Mutating a nanobody against a Listeria Cas6 domain protein

The target was the CRISPR associated protein Cas6 C-terminal domain-containing protein from Listeria.

Target sequence: MCDLSNEKFPLNFRRKILMVFKTGLQKAYPEIFADLYGANRQKDFTFAVYFQDAVFGKEDITVKGKRLIINFSTGNAEQAIMFYNAFMELRREQIKISDVCQLEVKSVDMVRIAPIETESIVLQTLSPIVCRDHNRETQKDWFYMFEDEQFIPILKRNLRIKLEGKYGSFIAQDIEKMKIRPINMKKTVAQHYDISIVCSLGLIEIEAEKYLLEHIVESGFGALTGMGFGMLAQQ

Starting nanobody, numbered sequentially rather than by an antibody scheme: QLQLVESGGGLVQAGGSLRLSCTASGSDYSMGWFRQGPGKEREFVAYITSSNGRTYYADSVKGRFTISRDNAKNTLYLQMNSLKSEDTAVYYCAALRLRGEQARSVWGKGTRVTVSS

Predicted structure:
Amino acid sequence: MCDLSNEKFPLNFRRKILMVFKTGLQKAYPEIFADLYGANRQKDFTFAVYFQDAVFGKEDITVKGKRLIINFSTGNAEQAIMFYNAFMELRREQIKISDVCQLEVKSVDMVRIAPIETESIVLQTLSPIVCRDHNRETQKDWFYMFEDEQFIPILKRNLRIKLEGKYGSFIAQDIEKMKIRPINMKKTVAQHYDISIVCSLGLIEIEAEKYLLEHIVESGFGALTGMGFGMLAQQ
Amino acid sequence: QLQLVESGGGLVQAGGSLRLSCTASGSDYSMGWFRQGPGKEREFVAYITSSNGRTYYADSVKGRFTISRDNAKNTLYLQMNSLKSEDTAVYYCAALRLRGEQARSVWGKGTRVTVSS
């Protein structure tokens, strides 16, 4: 939980929160910080920012409650410990967000995740799902939303590619059986660096093997999870 | 602050009907029904959007259940027809606000439906 010195928060809030993460890691692990952010290190986390009593405008976010909550999750135990310690190092520090807004980390809580006991669950997006189709030949991206017929196939393909190294070739069959069902979703547009990304938020039902459901809940779903997208919570 | 109050649960014979109600203190939420049967996970039943009133149904209830909303009364309804024993569950009203890049949900306490054979 974080307090804000001003209600005006930048629209590029994900980049600002990533700067908060980096600041905490530098303080907690100054000798190995560069190794922690090396190019070959896989990012296996997701996050979402809840702005208390917020209105999203064209130029900024008006956070009337002057408070936000960073939800962070990872299926990697080493990352979980490192980020917890990083957030603990930031308590009572004023972190510059913009010319007018500073952020102070007030509390850090470990949240228990309910065990996944079934192969079908309903998940709520805490941050929007990004369905990215990257064309390696043209180096171009397309972003699908939940109404597009490509949404489910591309989400499945990307999950298979992401997890194939961890779980081996058998994952392809388990992903082929996976059923993904948007229940109540809305298209939204997120600003990410210099581009606008079409993404989807709301409720989604997923039927899959338990280890796939655990990955999705712990590390996020879709693309750009480490950039603050695709965090899902059980209902 | 949004509050949800369910009513209309009870005991009914298979093949019978029930109508569930849920009263909300606001109108810019998409609303729906979920249920949790004995020894089962909570599952989706039906949803109606705030923006255009579009409805969604789980395959298991399609054609038997009808979701509707009276915006003047801020009341959500679930008409349940041709009830089966597998419809026995606690039924929960839920409201979801999809605004900007944030989603917020609120849940009711639930109302029990028991379908006897």

All structures and binding outcomes here were predicted by computation, not measured.

The first mutant had tryptophan in place of Tyr47 and valine in place of Glu101, and in simulations it bound far less favorably than the starting nanobody, which remained the working design. Tyr47 had rested on target Asn184 and Leu203, while Glu101 had formed a salt bridge with target Arg14 and touched target Phe13 and Ala190. Valine cannot pair charges, but the mutant had no reliable placement, and either mutation could have been responsible.

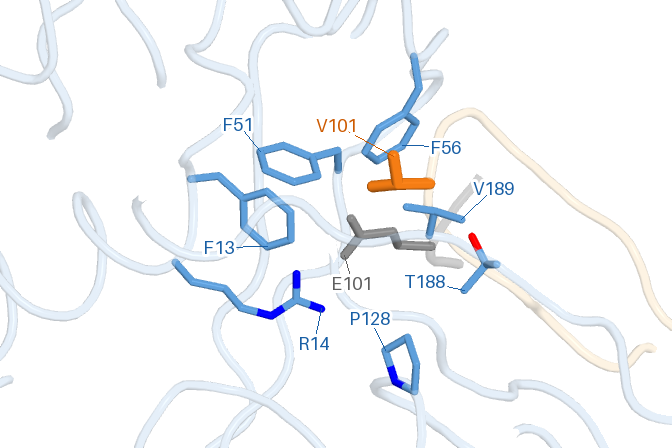
Valine in place of Glu101, overlaid on the earlier pose near target Phe13, Arg14 and Pro128, with the old side chain gray, the new one orange and target residues blue. Here and below, any dashes link polar atoms that lie close in one sampled model; the text counts only contacts that most of the models share.

Relative to the working design, the mutant with asparagine in place of Arg99 and tyrosine in place of Arg104 was predicted to bind better. Both arginines had only grazed the target. Asn99 hydrogen-bonded to the backbone of target Ala54 and leaned on target Phe56, and Tyr104 settled against target Tyr50. Neutral side chains may have suited this aromatic patch better, although contacts also shifted elsewhere. Both mutations were kept.

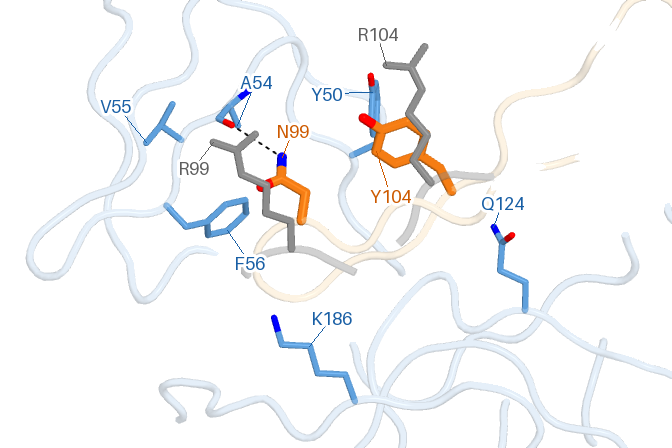
Asparagine in place of Arg99 and tyrosine in place of Arg104, with target Tyr50, Ala54 and Phe56.

Asparagine in place of Leu96 with tyrosine in place of Glu101 was flagged in the predictions as far looser than the working design, and was dropped. No dependable pose emerged. The pair removed both the leucine lying against target Gln124 and Gly202 and the charge facing target Arg14.

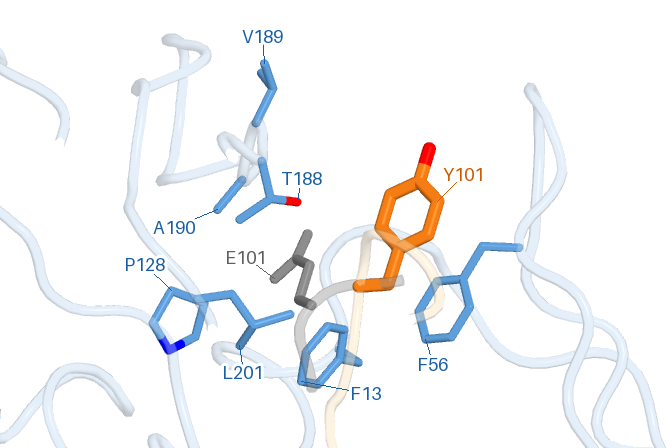
Tyrosine in place of Glu101, with target Phe13, Phe56 and Ala190.

With isoleucine in place of Tyr56 and valine in place of Ala103, the complex was predicted to hold less tightly than that of the working design. Ile56 still touched target Ile183 but lacked the hydroxyl to bond with its backbone. Val103 kept the backbone hydrogen bond to target Gln124 and added packing there and on target Leu201 and Gly202, while binder Gly100 lost its backbone bond to target Thr188. The extra packing apparently did not repay the losses, and neither mutation was kept.

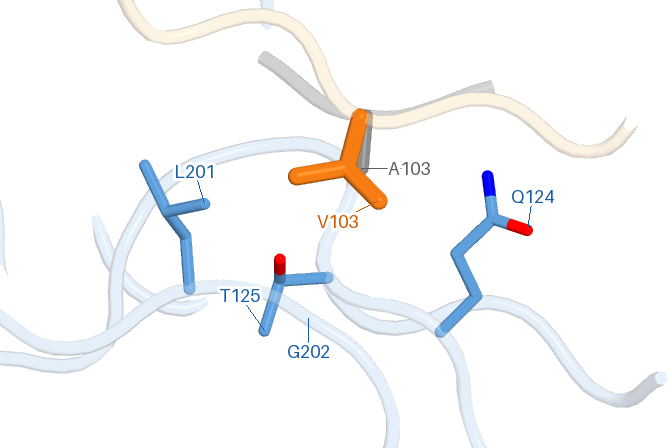
Valine in place of Ala103, with target Gln124, Leu201 and Gly202.

Aspartate in place of Glu101 was annotated as giving a worse predicted binder. The salt bridge to target Arg14 and the contact with target Phe13 survived, but other packing moved from target Ala190 to Pro128, and binder Gly100 again lost its bond to target Thr188. The shorter acid may have made the loop adjust to reach its partner, suggesting that length mattered even with the charge intact. Glutamate stayed.

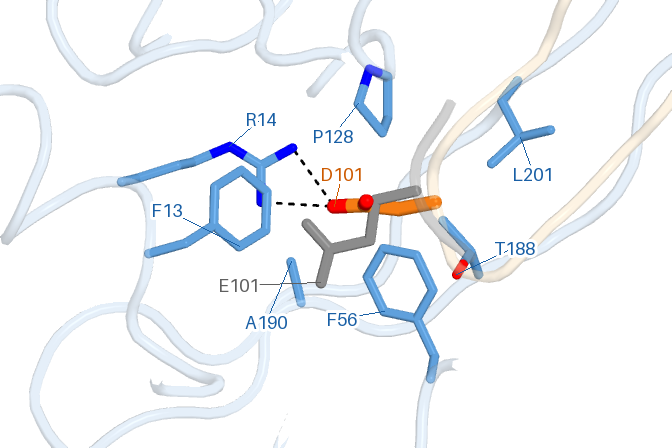
Aspartate in place of Glu101, with target Phe13, Arg14, Pro128 and Ala190.

In simulations, the mutant with isoleucine in place of Glu101 and phenylalanine in place of Ser105 bound far less favorably than the working design, and was set aside. It could not be placed with confidence. Neither nonpolar side chain could reproduce the earlier polar links, from Glu101 to target Arg14 and from Ser105 to target Gln124 and Gln235.

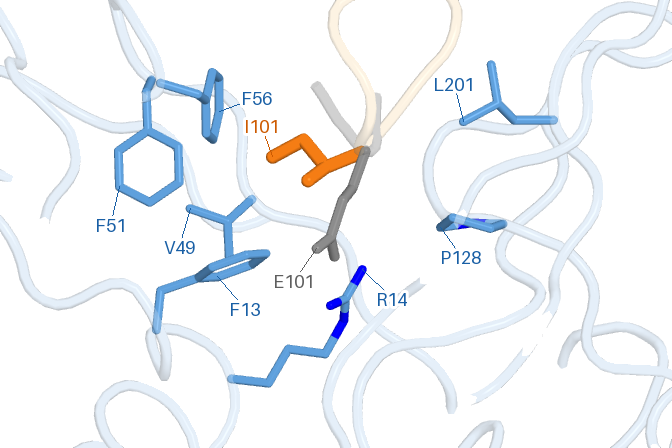
Isoleucine in place of Glu101, with target Phe13, Arg14 and Phe51.

Compared with the working design, the mutant with methionine in place of Tyr56 and threonine in place of Gly100 was expected to bind far worse. Its position on the target was uncertain. Methionine had no hydroxyl to offer the backbone of target Ile183, and threonine may have crowded or strained the loop where glycine had bonded to target Thr188. Both were discarded.

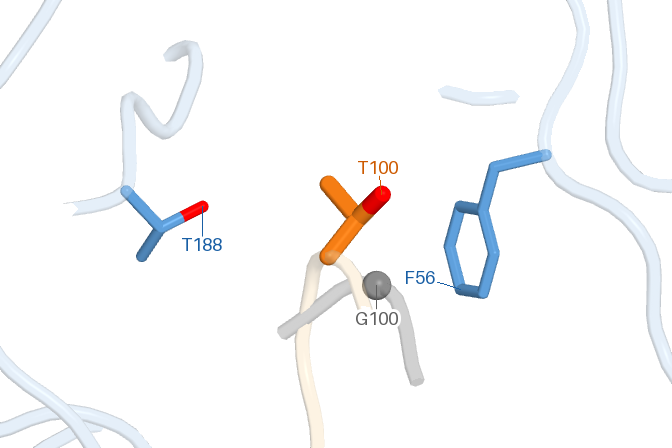
Threonine in place of Gly100, with target Phe56 and Thr188.

Tyrosines in place of both Glu101 and Ala103 were flagged for much looser computed binding, and were not kept. No convincing complex was found. The charge that paired with target Arg14 was gone, and a large ring may have been hard to fit where the alanine backbone had bonded to target Gln124.

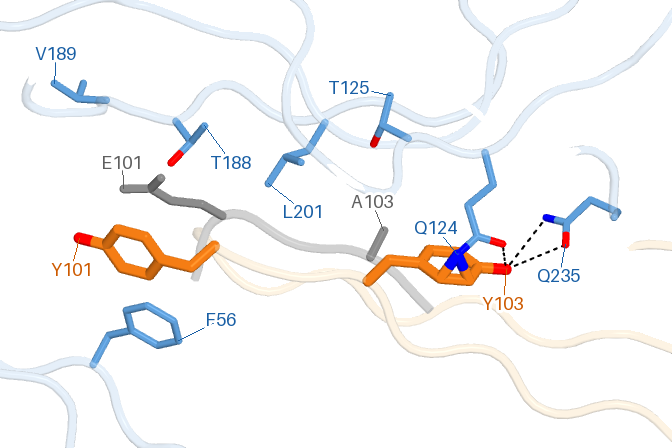
Tyrosines in place of Glu101 and Ala103, with target Phe56, Gln124, Thr125 and Leu201.

With glycine in place of Ser30, the modelled complex held far more tightly than that of the working design. The serine's hydrogen bond to target Asn184 disappeared, and Gly30 scarcely reached that residue, but the backbone of neighboring binder Tyr29 bonded to it instead. Glycine's flexibility may have let this loop sit more comfortably, though the contacts hardly explained so large a gain. The bond from binder Gly100 to target Thr188 was lost here too, so it appeared dispensable. Gly30 joined the working design.

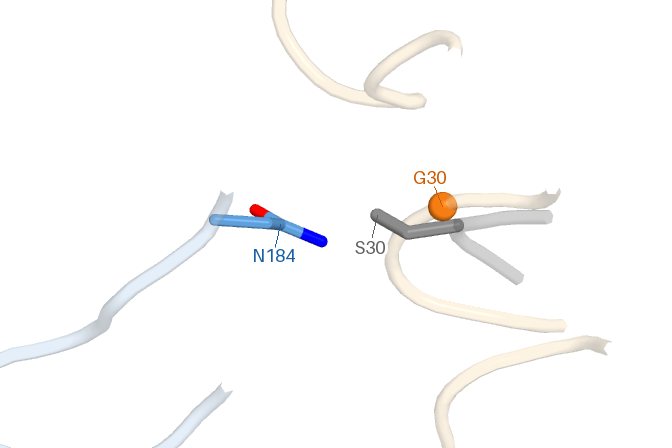
Glycine in place of Ser30, with target Asn184.

The mutant with glutamate in place of Leu98 and leucine in place of Tyr104 was predicted to be a far worse binder. Glu98 still lay against target Lys186 and Leu201, without forming a salt bridge, and Leu104 still met target Tyr50. Backbone hydrogen bonds were lost from binder Tyr29 to target Asn184 and from binder Ser105 to target Gln124. An unpaired charge beside a leucine, or the loss of an aromatic partner, could have been costly. Neither mutation went forward.

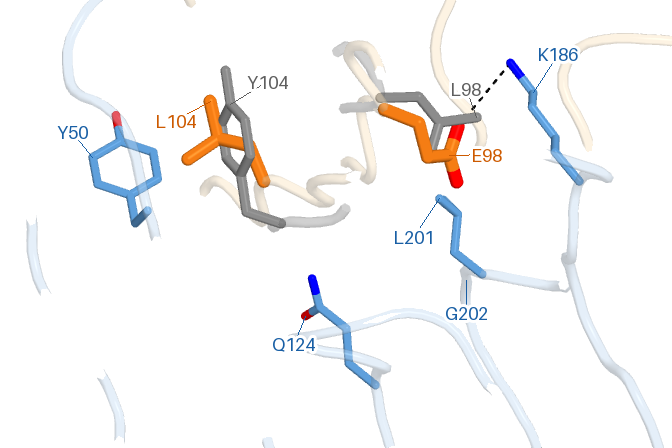
Glutamate in place of Leu98 and leucine in place of Tyr104, with target Tyr50, Lys186 and Leu201.

In simulations, leucine in place of Tyr47 with phenylalanine in place of Glu101 gave much less favorable binding, and the working design stood. Tyr47 had covered target Ile183, Asn184 and Leu203 and hydrogen-bonded to the asparagine, whereas Leu47 only brushed target Leu203. Phe101 found target Phe56, Val189 and Ala190 but gave up the salt bridge. The new nonpolar contacts seemingly could not offset the combined losses.

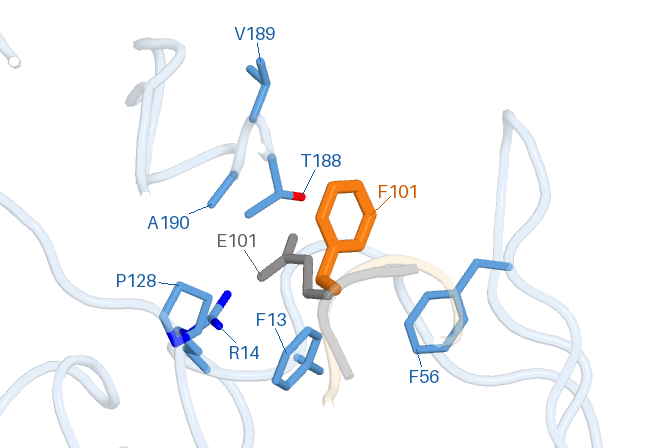
Phenylalanine in place of Glu101, with target Arg14, Phe56, Val189 and Ala190.

Relative to the working design, the mutant with serine in place of Leu96 and tyrosine in place of Gln102 was predicted to bind better. Ser96 turned a packing contact with target Asn184 into a hydrogen bond, while binder Tyr29 and Tyr47 lost their bonds to that residue. Gln102 had touched target Tyr50 and Phe56 and bonded to the backbone of target Phe51. Tyr102 instead spread over target Ala48, Val49, Tyr50 and Leu126, a largely nonpolar surface that plausibly suited a ring. Both mutations were carried forward, their separate effects unknown.

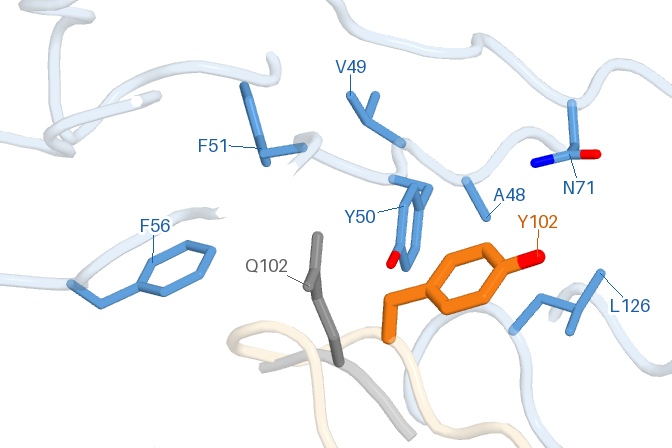
Tyrosine in place of Gln102, with target Ala48, Val49, Tyr50 and Leu126.

Threonine in place of Asp28 was flagged in the predictions as far looser than the working design. The mutant had no trustworthy pose, yet Asp28 had made no consistent contact with the target, so the contacts did not explain the result. An effect on loop shape was one possibility. Aspartate was retained.

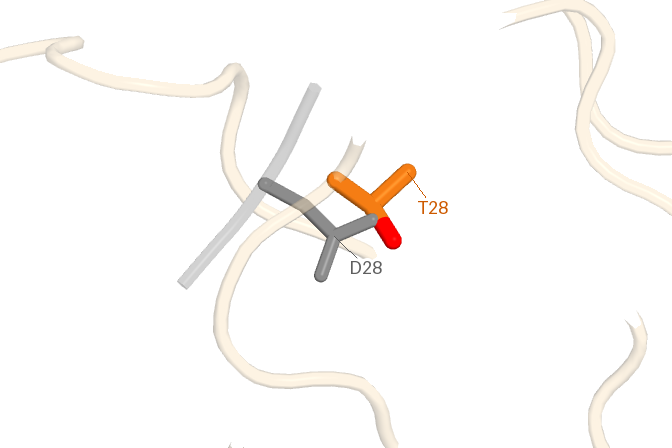
Threonine in place of Asp28, overlaid on the earlier pose, with no target residue near enough to draw.

With phenylalanine in place of Tyr29 and arginine in place of Tyr104, the complex was predicted to hold far less tightly, and the pair was dropped. Phe29 preserved the contacts with target Asn184 and Lys186, but Arg104 only skimmed target Tyr50 and Gln124. Binder Ser96 also lost its bond to target Asn184, and binder Asn99 left target Phe56, although binder Tyr102 gained a bond to target Asn71. The result again suggested that a ring suited position 104, without isolating that effect.

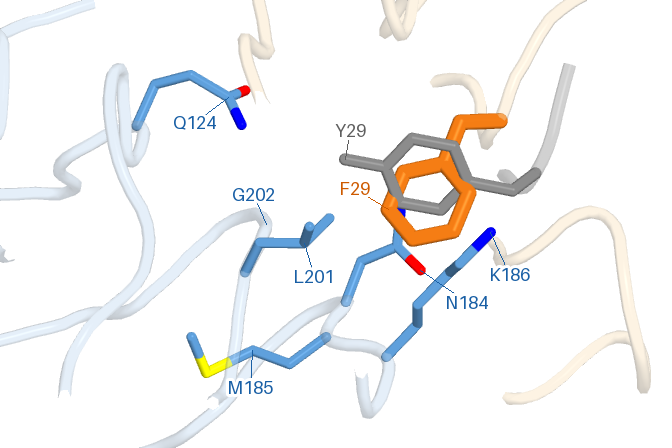
Phenylalanine in place of Tyr29, with target Asn184, Met185 and Lys186.

The mutant with isoleucine in place of Thr49 and glutamine in place of Tyr102 was annotated as a far worse predicted binder. Ile49 touched target Asn184 as threonine had. Gln102 recovered its bond to the backbone of target Phe51 but gave up target Ala48, Val49 and Leu126, and binder Tyr56 lost its contact with target Arg181 and its hydrogen bond to target Glu205. Removing the ring was a plausible cause, though the isoleucine could have contributed. Neither was kept.

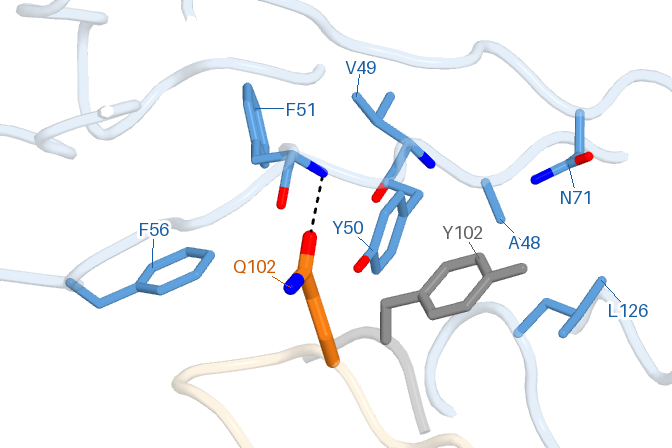
Glutamine in place of Tyr102, with target Tyr50, Phe51, Phe56 and Leu126.

The best design overall had glycine in place of Ser30, serine in place of Leu96, asparagine in place of Arg99, and tyrosines in place of Gln102 and Arg104. It was predicted to bind far better than the starting nanobody, through a confidently modelled interface.

Final sequence: QLQLVESGGGLVQAGGSLRLSCTASGSDYGMGWFRQGPGKEREFVAYITSSNGRTYYADSVKGRFTISRDNAKNTLYLQMNSLKSEDTAVYYCAASRLNGEYAYSVWGKGTRVTVSS

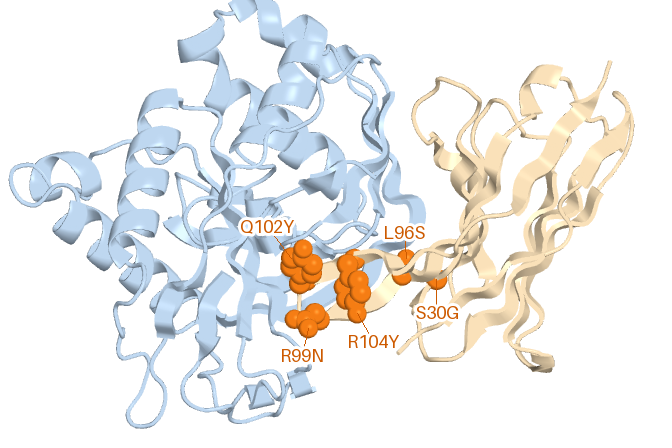
The whole final complex, with the target pale blue, the binder pale orange and the side chains that differ from the start as orange spheres.

Against this target, the predictions favored a long binder loop combining one acid with neutral and aromatic side chains. Glu101 paired with target Arg14 and outperformed aspartate, and every mutant without an acid there fared far worse, though each carried a second mutation. Tyr102, Tyr104 and Asn99 covered the patch around target Tyr50, and nonpolar Leu98 met target Leu201. Small Ala103 bonded backbone to backbone with target Thr125, and Ser105 bonded to target Gln124 and Gln235. Along the target strand from Arg181 to Lys186, the favored binder offered tyrosines at 29, 47 and 56 and small polar side chains at 49 and 96. Most of these preferences came from paired mutations, and glycine at 30 was the only gain shown on its own.

The predictions argued against shortening or neutralizing binder Glu101 and, less certainly, against arginine at 99 or 104, an acid at 98, bulk at 100, 103 or 105, and losing the rings at 47, 56, 102 or 104. They also favored keeping Asp28 over threonine, a reminder that a binder residue without steady target contacts is not necessarily free to change.